Substitutions in a minibinder against a Porphyromonas DUF4391 domain-containing protein

Target, the DUF4391 domain-containing protein (possibly a single domain of it): MSNNPLSLPESTIVDCNVPKNAFYKRESGSRKNALRNFLTDSVEEIRWLYKLHPSTLHLAVGTQVEEIDIFLCTLKEAPYDTEWLRRMDALMPRPSLFLIAYEGCIDLLIFPRSRNAQGAMVQTGRMEQQIDVDLKKSPISIVGYSMDAVYGNLLGQLSQLGTNTVEEYLAKADLRDQIHTLRKKCDTLRRKMRKEPQYNRQCEIRRQVRQLEKEIERVEDLL

Starting binder: MSEKELFEEFFFEVHQEYGWNAPFTREELKELFRRFYEKHFGEPFDDEEVMERILDRFERETRR

Predicted starting complex, target first:
Amino acid sequence: MSNNPLSLPESTIVDCNVPKNAFYKRESGSRKNALRNFLTDSVEEIRWLYKLHPSTLHLAVGTQVEEIDIFLCTLKEAPYDTEWLRRMDALMPRPSLFLIAYEGCIDLLIFPRSRNAQGAMVQTGRMEQQIDVDLKKSPISIVGYSMDAVYGNLLGQLSQLGTNTVEEYLAKADLRDQIHTLRKKCDTLRRKMRKEPQYNRQCEIRRQVRQLEKEIERVEDLL
Amino acid sequence: MSEKELFEEFFFEVHQEYGWNAPFTREELKELFRRFYEKHFGEPFDDEEVMERILDRFERETRR
């Protein structure tokens, strides 16, 4: 793989090996051993491909996001457990985008961060991912007037929510999670309905399903 | 460990700790490098020429 698989400006390219111990030496106890074992057994190489920063992108500084680092993790074998990637990401001081290369495939993963009450950018919500992408046909774009906007747009691209700020992403991701919860409840009720022998009880369950379906449509319209 | 590998570990670790474009004097970078080496390998670093080449590259890459 080239050192510029995302076709980003040359000023953003780092292309530097990252030692595996850089990630687990900041952990302690049994978590350190588990992360070390994963990186040793499952990861061939970690490369720091890009640094997105005001100086490398010629953009305004952000109020929340100082920089975004992009890493290429080459795996020895698939499948892989994203929990160790989440732990690896959590140890990074800045938001990261991961390219995961395995068996001729590339996945894109990001663990969204937002500022907590203490002002620190911490992981929040669900991982966003795209599986087996074709970067030539569907390239990642760097879009925004500041590092904050670049990050919000990147989250929008990875999630397919089409956002341009972190706040917009968080709001839309919350609506998406509500829809997911409603759909799970709806599926549970549909299974109960199919198993219900009494017609009157079955009709009552069907009414509840229809109510959930209407709520799902309402939330979907807000996206 | 090769000079290239030593540079890459040092560069990544400093970047993780202090961020891009932190203003270090040359003497501060030498102190950072010596601490880094001793922490990782348990012995003082004693090859001044290698350190100077590593720090030259560090300064070049940071200015990109």
């Amino acid at each position: 793989m080239s050192n510029n698989p995302l076709s980003l400006p040359e000023s953003t390219i780092v292309d530097c090996n990252v030692p595996k111990n850089a990630f687990y030496k900041r952990e302690s106890g049994s978590r350190k051993n588990a992360l070390r074992n994963f990186l040793t057994d499952s990861v061939e190489e970690i490369r720091w491909l890009y640094k997105l920063h005001p100086s490398t992108l010629h953009l305004a500084v952000g109020t929340q996001v100082e920089e975004i680092d992009i890493f290429l993790c080459t795996l020895k074998e698939a499948p892989y457990d994203t929990e160790w990637l989440r732990r690896m990401d959590a140890l990074m001081p800045r938001p990261s985008l991961f390219l995961i290369a395995y068996e001729g495939c590339i996945d894109l993963l990001i663990f969204p961060r937002s500022r907590n009450a203490q002002g620190a950018m911490v992981q929040t919500g669900r991982m966003e991912q795209q599986i087996d992408v074709d970067l030539k046909k569907s390239p990642i774009s760097i879009v925004g007037y500041s590092m904050d906007a670049v990050y919000g747009n990147l989250l929008g691209q990875l999630s397919q929510l089409g956002t341009n700020t972190v706040e917009e992403y968080l709001a839309k991701a919350d609506l998406r999670d509500q829809i997911h919860t409603l759909r799970k409840k709806c599926d549970t009720l549909r299974r109960k309905m199919r198993k219900e022998p009494q017609y009157n009880r079955q009709c009552e369950i069907r009414r509840q399903v229809r109510q959930l379906e209407k709520e799902i449509e309402r939330v979907e319209d807000l996206l | 460990m090769s000079e290239k590998e030593l540079f890459e570990e040092f560069f990544f670790e400093v970047h993780q700790e202090y961020g891009w474009n932190a203003p270090f004097t040359r003497e501060e970078l030498k102190e950072l490098f010596r601490r880094f080496y001793e922490k990782h390998f348990g012995e003082p670093f004693d090859d001044e020429e290698v350190m100077e080449r590593i720090l030259d590259r560090f300064e070049r890459e940071t200015r990109r």

All structures and binding outcomes here are computed, and none has been tested by experiment.

1. Y18→Q, in the binder's first helix, left predicted affinity about the same. The starting design had no reliable placement on the target, and Q18 made no consistent contact with it. The starting design remained the parent sequence.

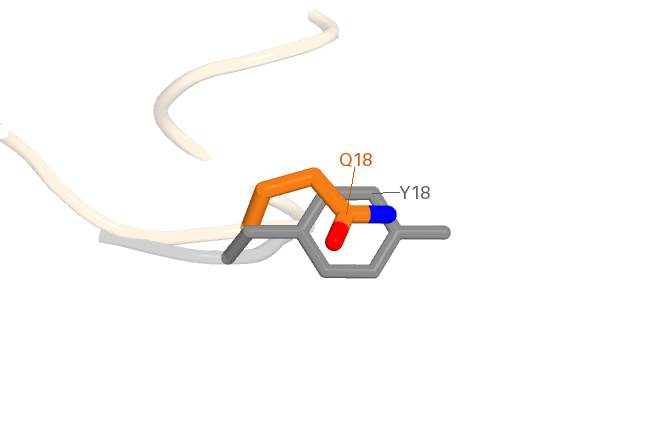
Y18→Q, with no target residue near enough to draw; close-ups show the old side chain in gray, the new one in orange and target residues in blue. Each close-up shows one of several predicted models, with close polar atoms joined by dashes; a bond that most other predictions lack is treated as absent in the text.

2. F11→V, also in helix 1, weakened predicted binding and was dropped. Valine is smaller than phenylalanine and less suited to a helix, which may have mattered, but neither design docked well enough for contacts to explain the result.

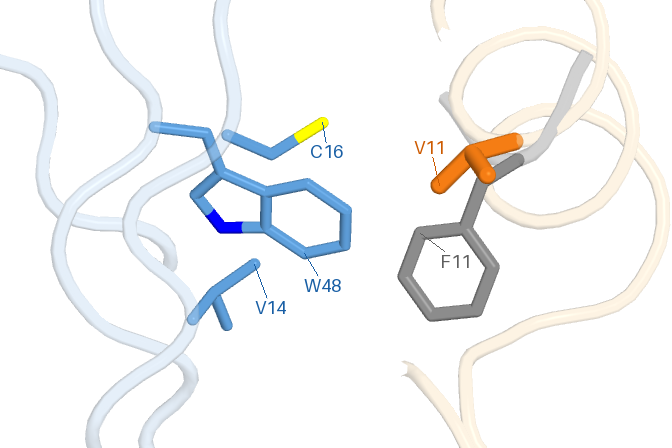
F11→V with target V14, C16 and W48.

3. R57→K, in helix 3, made no real difference to the modelled interaction and was not kept. The substitution preserved the positive charge, and the binder's position stayed uncertain.

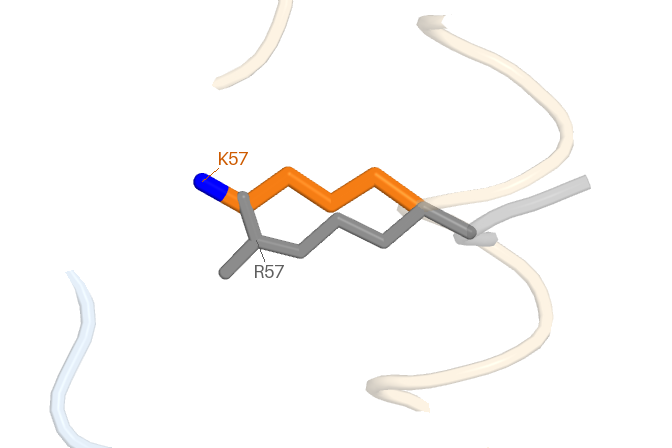
R57→K, with no target residue within drawing range.

4. With R64→W, at the binder's C-terminus, the variant was less likely to bind, by the model, and was set aside. A large aromatic replaced a flexible cation, but without a dependable pose for either design the cause was unclear.

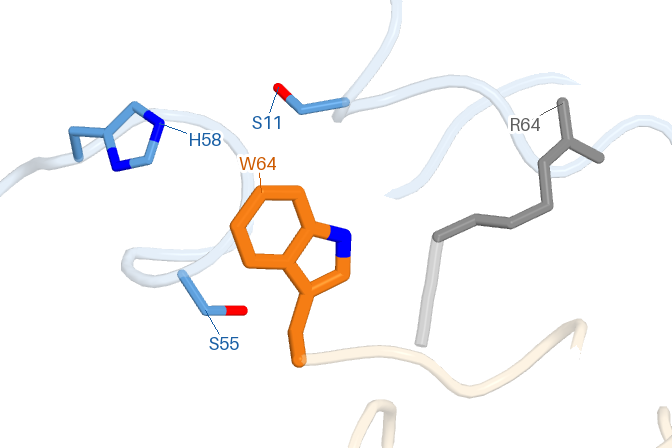
R64→W with target S11, S55 and H58, the old binder overlaid on the new pose.

5. E13→Q, in helix 1, was computed to be roughly neutral. Removing this negative charge did not settle the binder on the target, and the parent sequence stood.

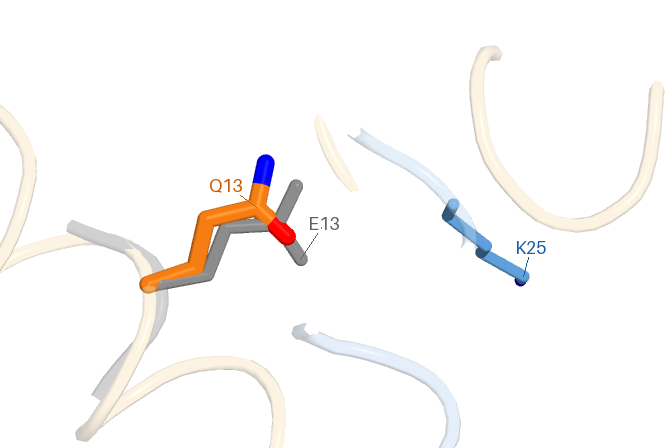
E13→Q with target K25.

6. E61→K, in helix 3, raised predicted affinity. The binder now adopted a defined pose, in which K61 hydrogen-bonded to the backbone of target V14 and D15. Lysine's amine can donate to backbone carbonyls, whereas glutamate cannot and might also be repelled by D15, so the charge reversal probably helped fix the binder in place. This variant became the parent sequence.

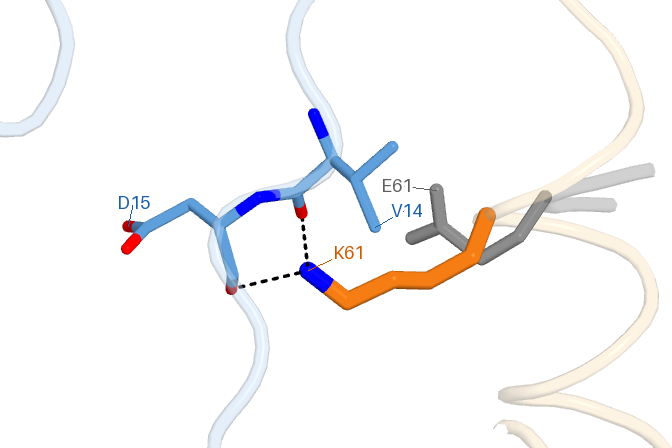
E61→K with target V14 and D15.

7. F7→S, in helix 1, made predicted binding much weaker and was rejected. F7 had only grazed target C16, yet the serine variant lost the defined pose. So slight a contact did not explain the loss; the ring may have supported the binder's own fold.

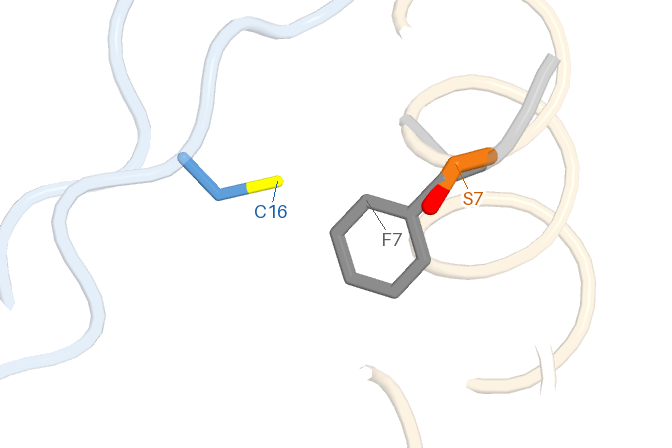
F7→S with target C16.

8. E8→N was computed to be strongly unfavorable and was not retained. From helix 1, E8 had rested against target C16 and N17 and hydrogen-bonded to N17; the variant could not be placed with confidence. Asparagine also forms hydrogen bonds, but it is shorter and uncharged, and perhaps could not reproduce this one.

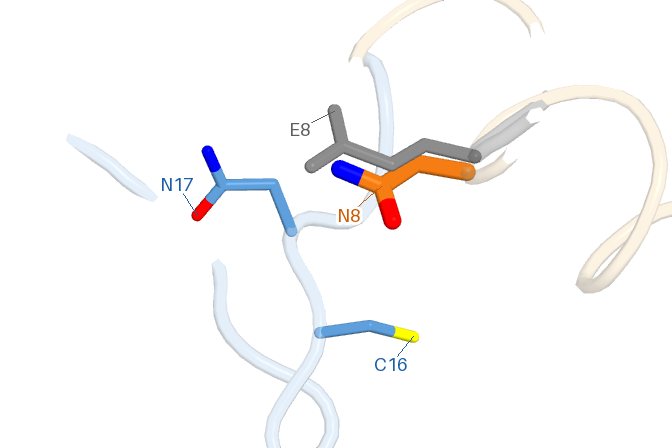
E8→N with target C16 and N17.

9. W20→H, in the loop after helix 1, left predicted binding essentially level. W20 had lain against target V14, W48, K51, H53 and T56, with a backbone hydrogen bond to E67. The smaller H20 kept contact with K51 and H53 and hydrogen-bonded to K51 and S55.

Elsewhere, binder E8 reached target P19, binder F11 met target C16, and binder H15 hydrogen-bonded to target E67. Binder E9, F12 and Q16 lost their links to target P19, W48 and R94, respectively. Gains and losses apparently balanced, and the parent sequence kept W20.

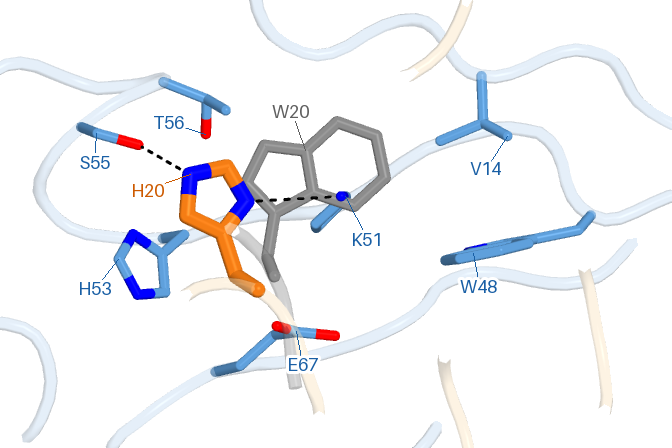
W20→H with target V14, W48, K51, H53, S55, T56 and E67.

10. The modelled interaction got far weaker with F12→L, which was discarded. F12 had projected from helix 1 into a hydrophobic patch of target V18, A22, F23, W48, F71 and M92. With leucine the pose became uncertain, suggesting that hydrophobicity was not enough without the ring's size and flat shape.

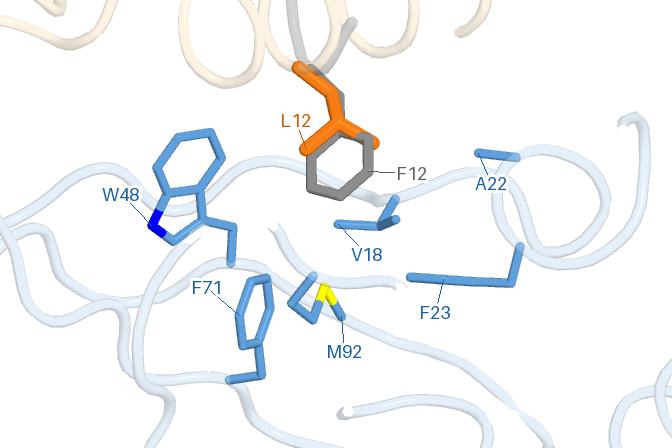
F12→L with target V18, A22, F23, W48, F71 and M92.

11. F12→V likewise gave much lower predicted affinity and was dropped. No reliable pose remained. The short, branched valine presumably fell short of the target aromatics F23, W48 and F71 that phenylalanine had reached.

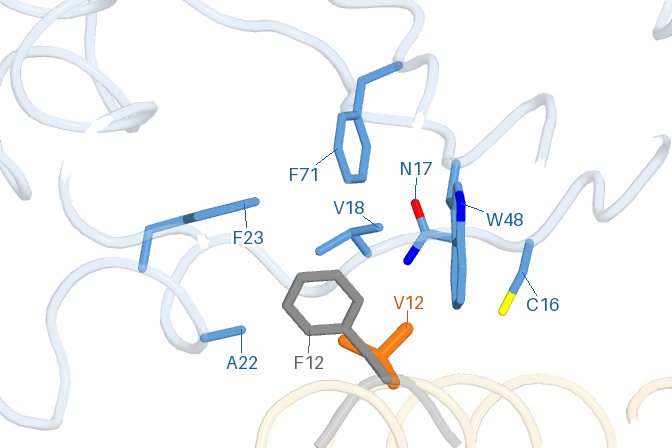
F12→V with nearby target residues including V18, A22, F23, W48 and F71.

12. F12→E made the binder far less likely to bind, by the model, so F12 stayed. The variant had no settled placement. Besides removing the ring, it would have put a charge into a nonpolar patch, where giving up water is costly.

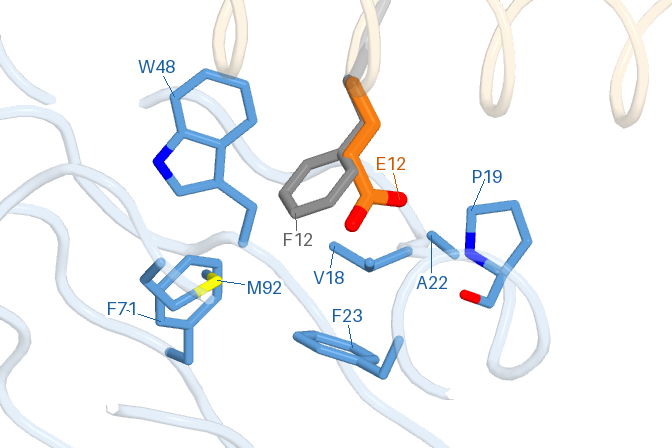
F12→E overlaid on the parent sequence's pose, with target residues including V18, F23, W48, F71 and M92.

13. Predicted binding was weaker with E9→D, in helix 1, and the substitution was not kept. E9 had touched target P19 and formed a salt bridge with target K25; D9 kept only the P19 contact. Binder F12 gained target P19 but lost W48, and the backbone hydrogen bonds from binder Q16 to target R94 and binder W20 to target E67 disappeared. A shorter side chain with less nonpolar surface and poorer helix propensity may have shifted the helix on the target.

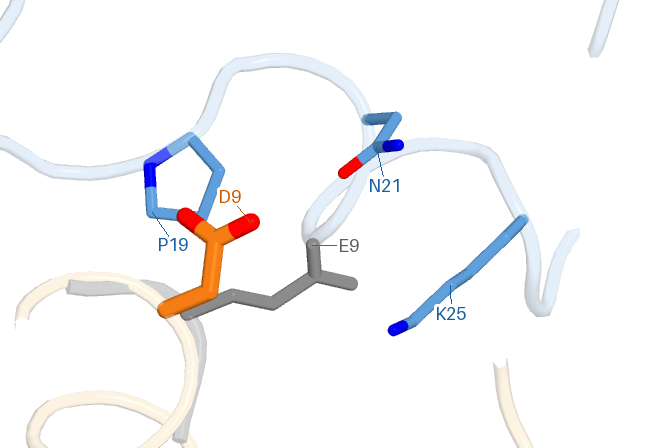
E9→D with target P19, N21 and K25.

14. E8→K sharply lowered predicted affinity and was rejected. The defined pose was lost, and with it E8's contacts to target C16 and N17. Lysine has ample length but cannot accept a hydrogen bond, so together with the asparagine variant this suggested a need for both glutamate's reach and its carboxylate.

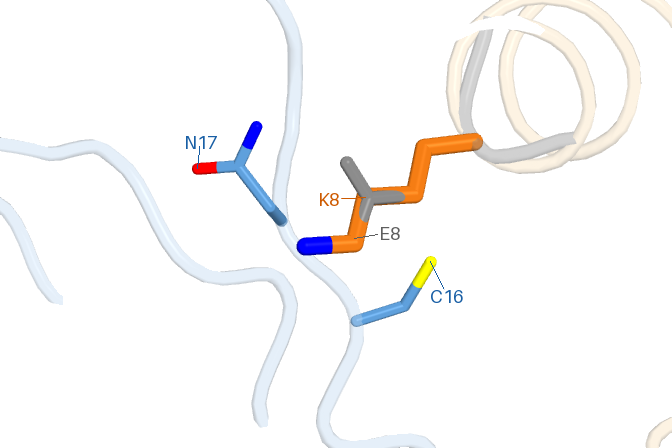
E8→K overlaid on the parent sequence's pose, with target C16 and N17.

15. K61→N was computed to be very unfavorable, and K61 was retained. As with the original glutamate, the binder had no dependable pose. Asparagine probably lacked the length and positive charge that let lysine engage the backbone of target V14 and D15.

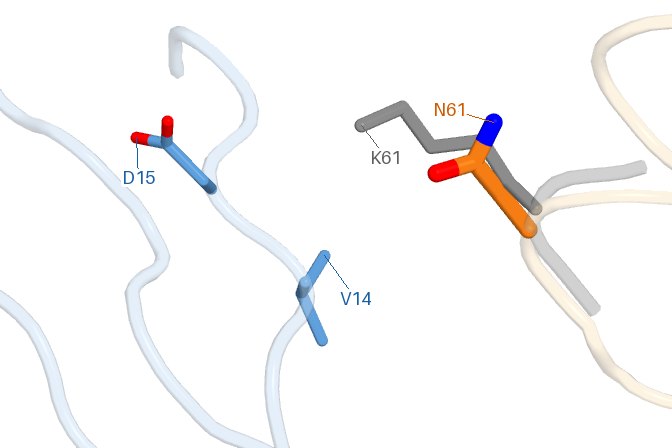
K61→N with target V14 and D15.

16. With E9→L, the modelled interaction got much stronger. L9 gave up the salt bridge to target K25 but packed against both P19 and A22. Binder E8 also gained target P19, binder Q16 hydrogen-bonded to target D69, and binder R64 settled against target I13, while binder F12 lost target M92. Since aspartate and leucine both lost the salt bridge with opposite outcomes, nonpolar coverage and helix stability seemed to matter more here than charge. This variant became the parent sequence.

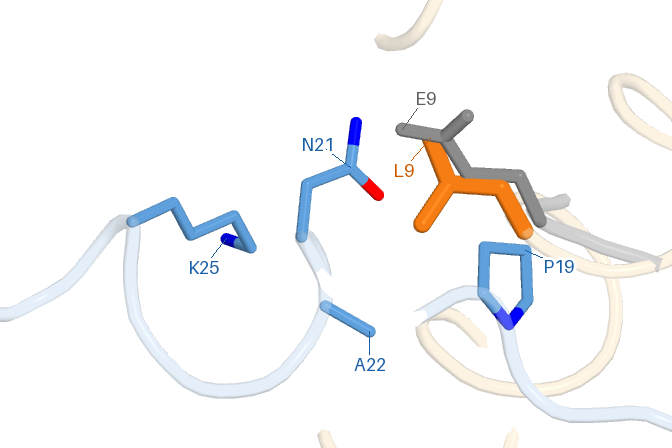
E9→L with target P19, N21, A22 and K25.

17. H40→Y, in helix 2, left predicted affinity nearly unchanged. Both rings lay against target K25, and Y40 added a backbone hydrogen bond to it. Binder E13 gained a salt bridge with target R26, while binder R64 lost its packing on target I13. The new polar contacts, likely exposed to water, brought no net benefit, and H40 stayed.

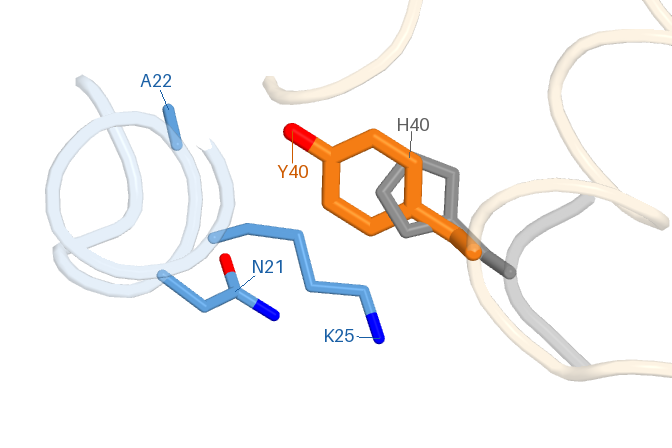
H40→Y with target N21, A22 and K25.

The best design was variant 16, carrying E61→K and E9→L. It had a confidently modelled interface and much stronger predicted binding than the starting design.

Final binder: MSEKELFELFFFEVHQEYGWNAPFTREELKELFRRFYEKHFGEPFDDEEVMERILDRFERKTRR

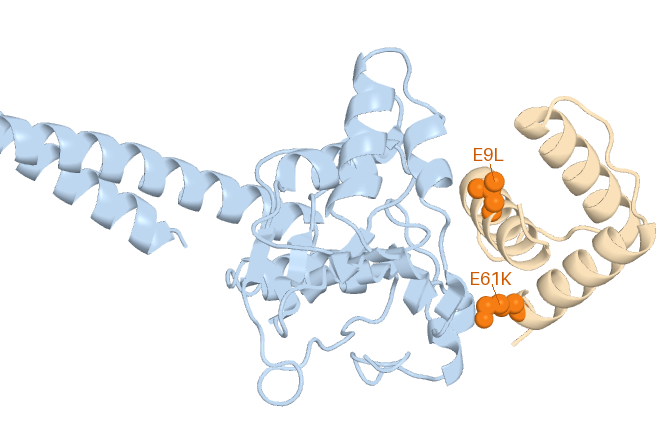
The final complex, with the target in pale blue, the binder in pale orange and side chains that differ from the start as orange spheres.

For this target, the predictions favored a helix presenting phenylalanine at binder position 12 to target V18, A22, F23, W48 and F71. Beside it, they favored leucine at position 9 against target P19 and A22, and glutamate at position 8 to hydrogen-bond with target N17. From helix 3, lysine was preferred at position 61, donating to the backbone of target V14 and D15.

Binder F11 and H15 also covered target W48, and binder Q16 engaged target D69, P93 and R94, though H15 and Q16 were never varied. Position 20, by target K51 and H53, accepted tryptophan or histidine, and position 40, by target K25, accepted histidine or tyrosine.

The predictions argued against smaller or charged residues at position 12, acidic ones at 9, asparagine or lysine at 8, and glutamate or asparagine at 61. They also favored keeping F7, despite its minimal contact, and, on evidence from before the pose was defined, F11 and R64.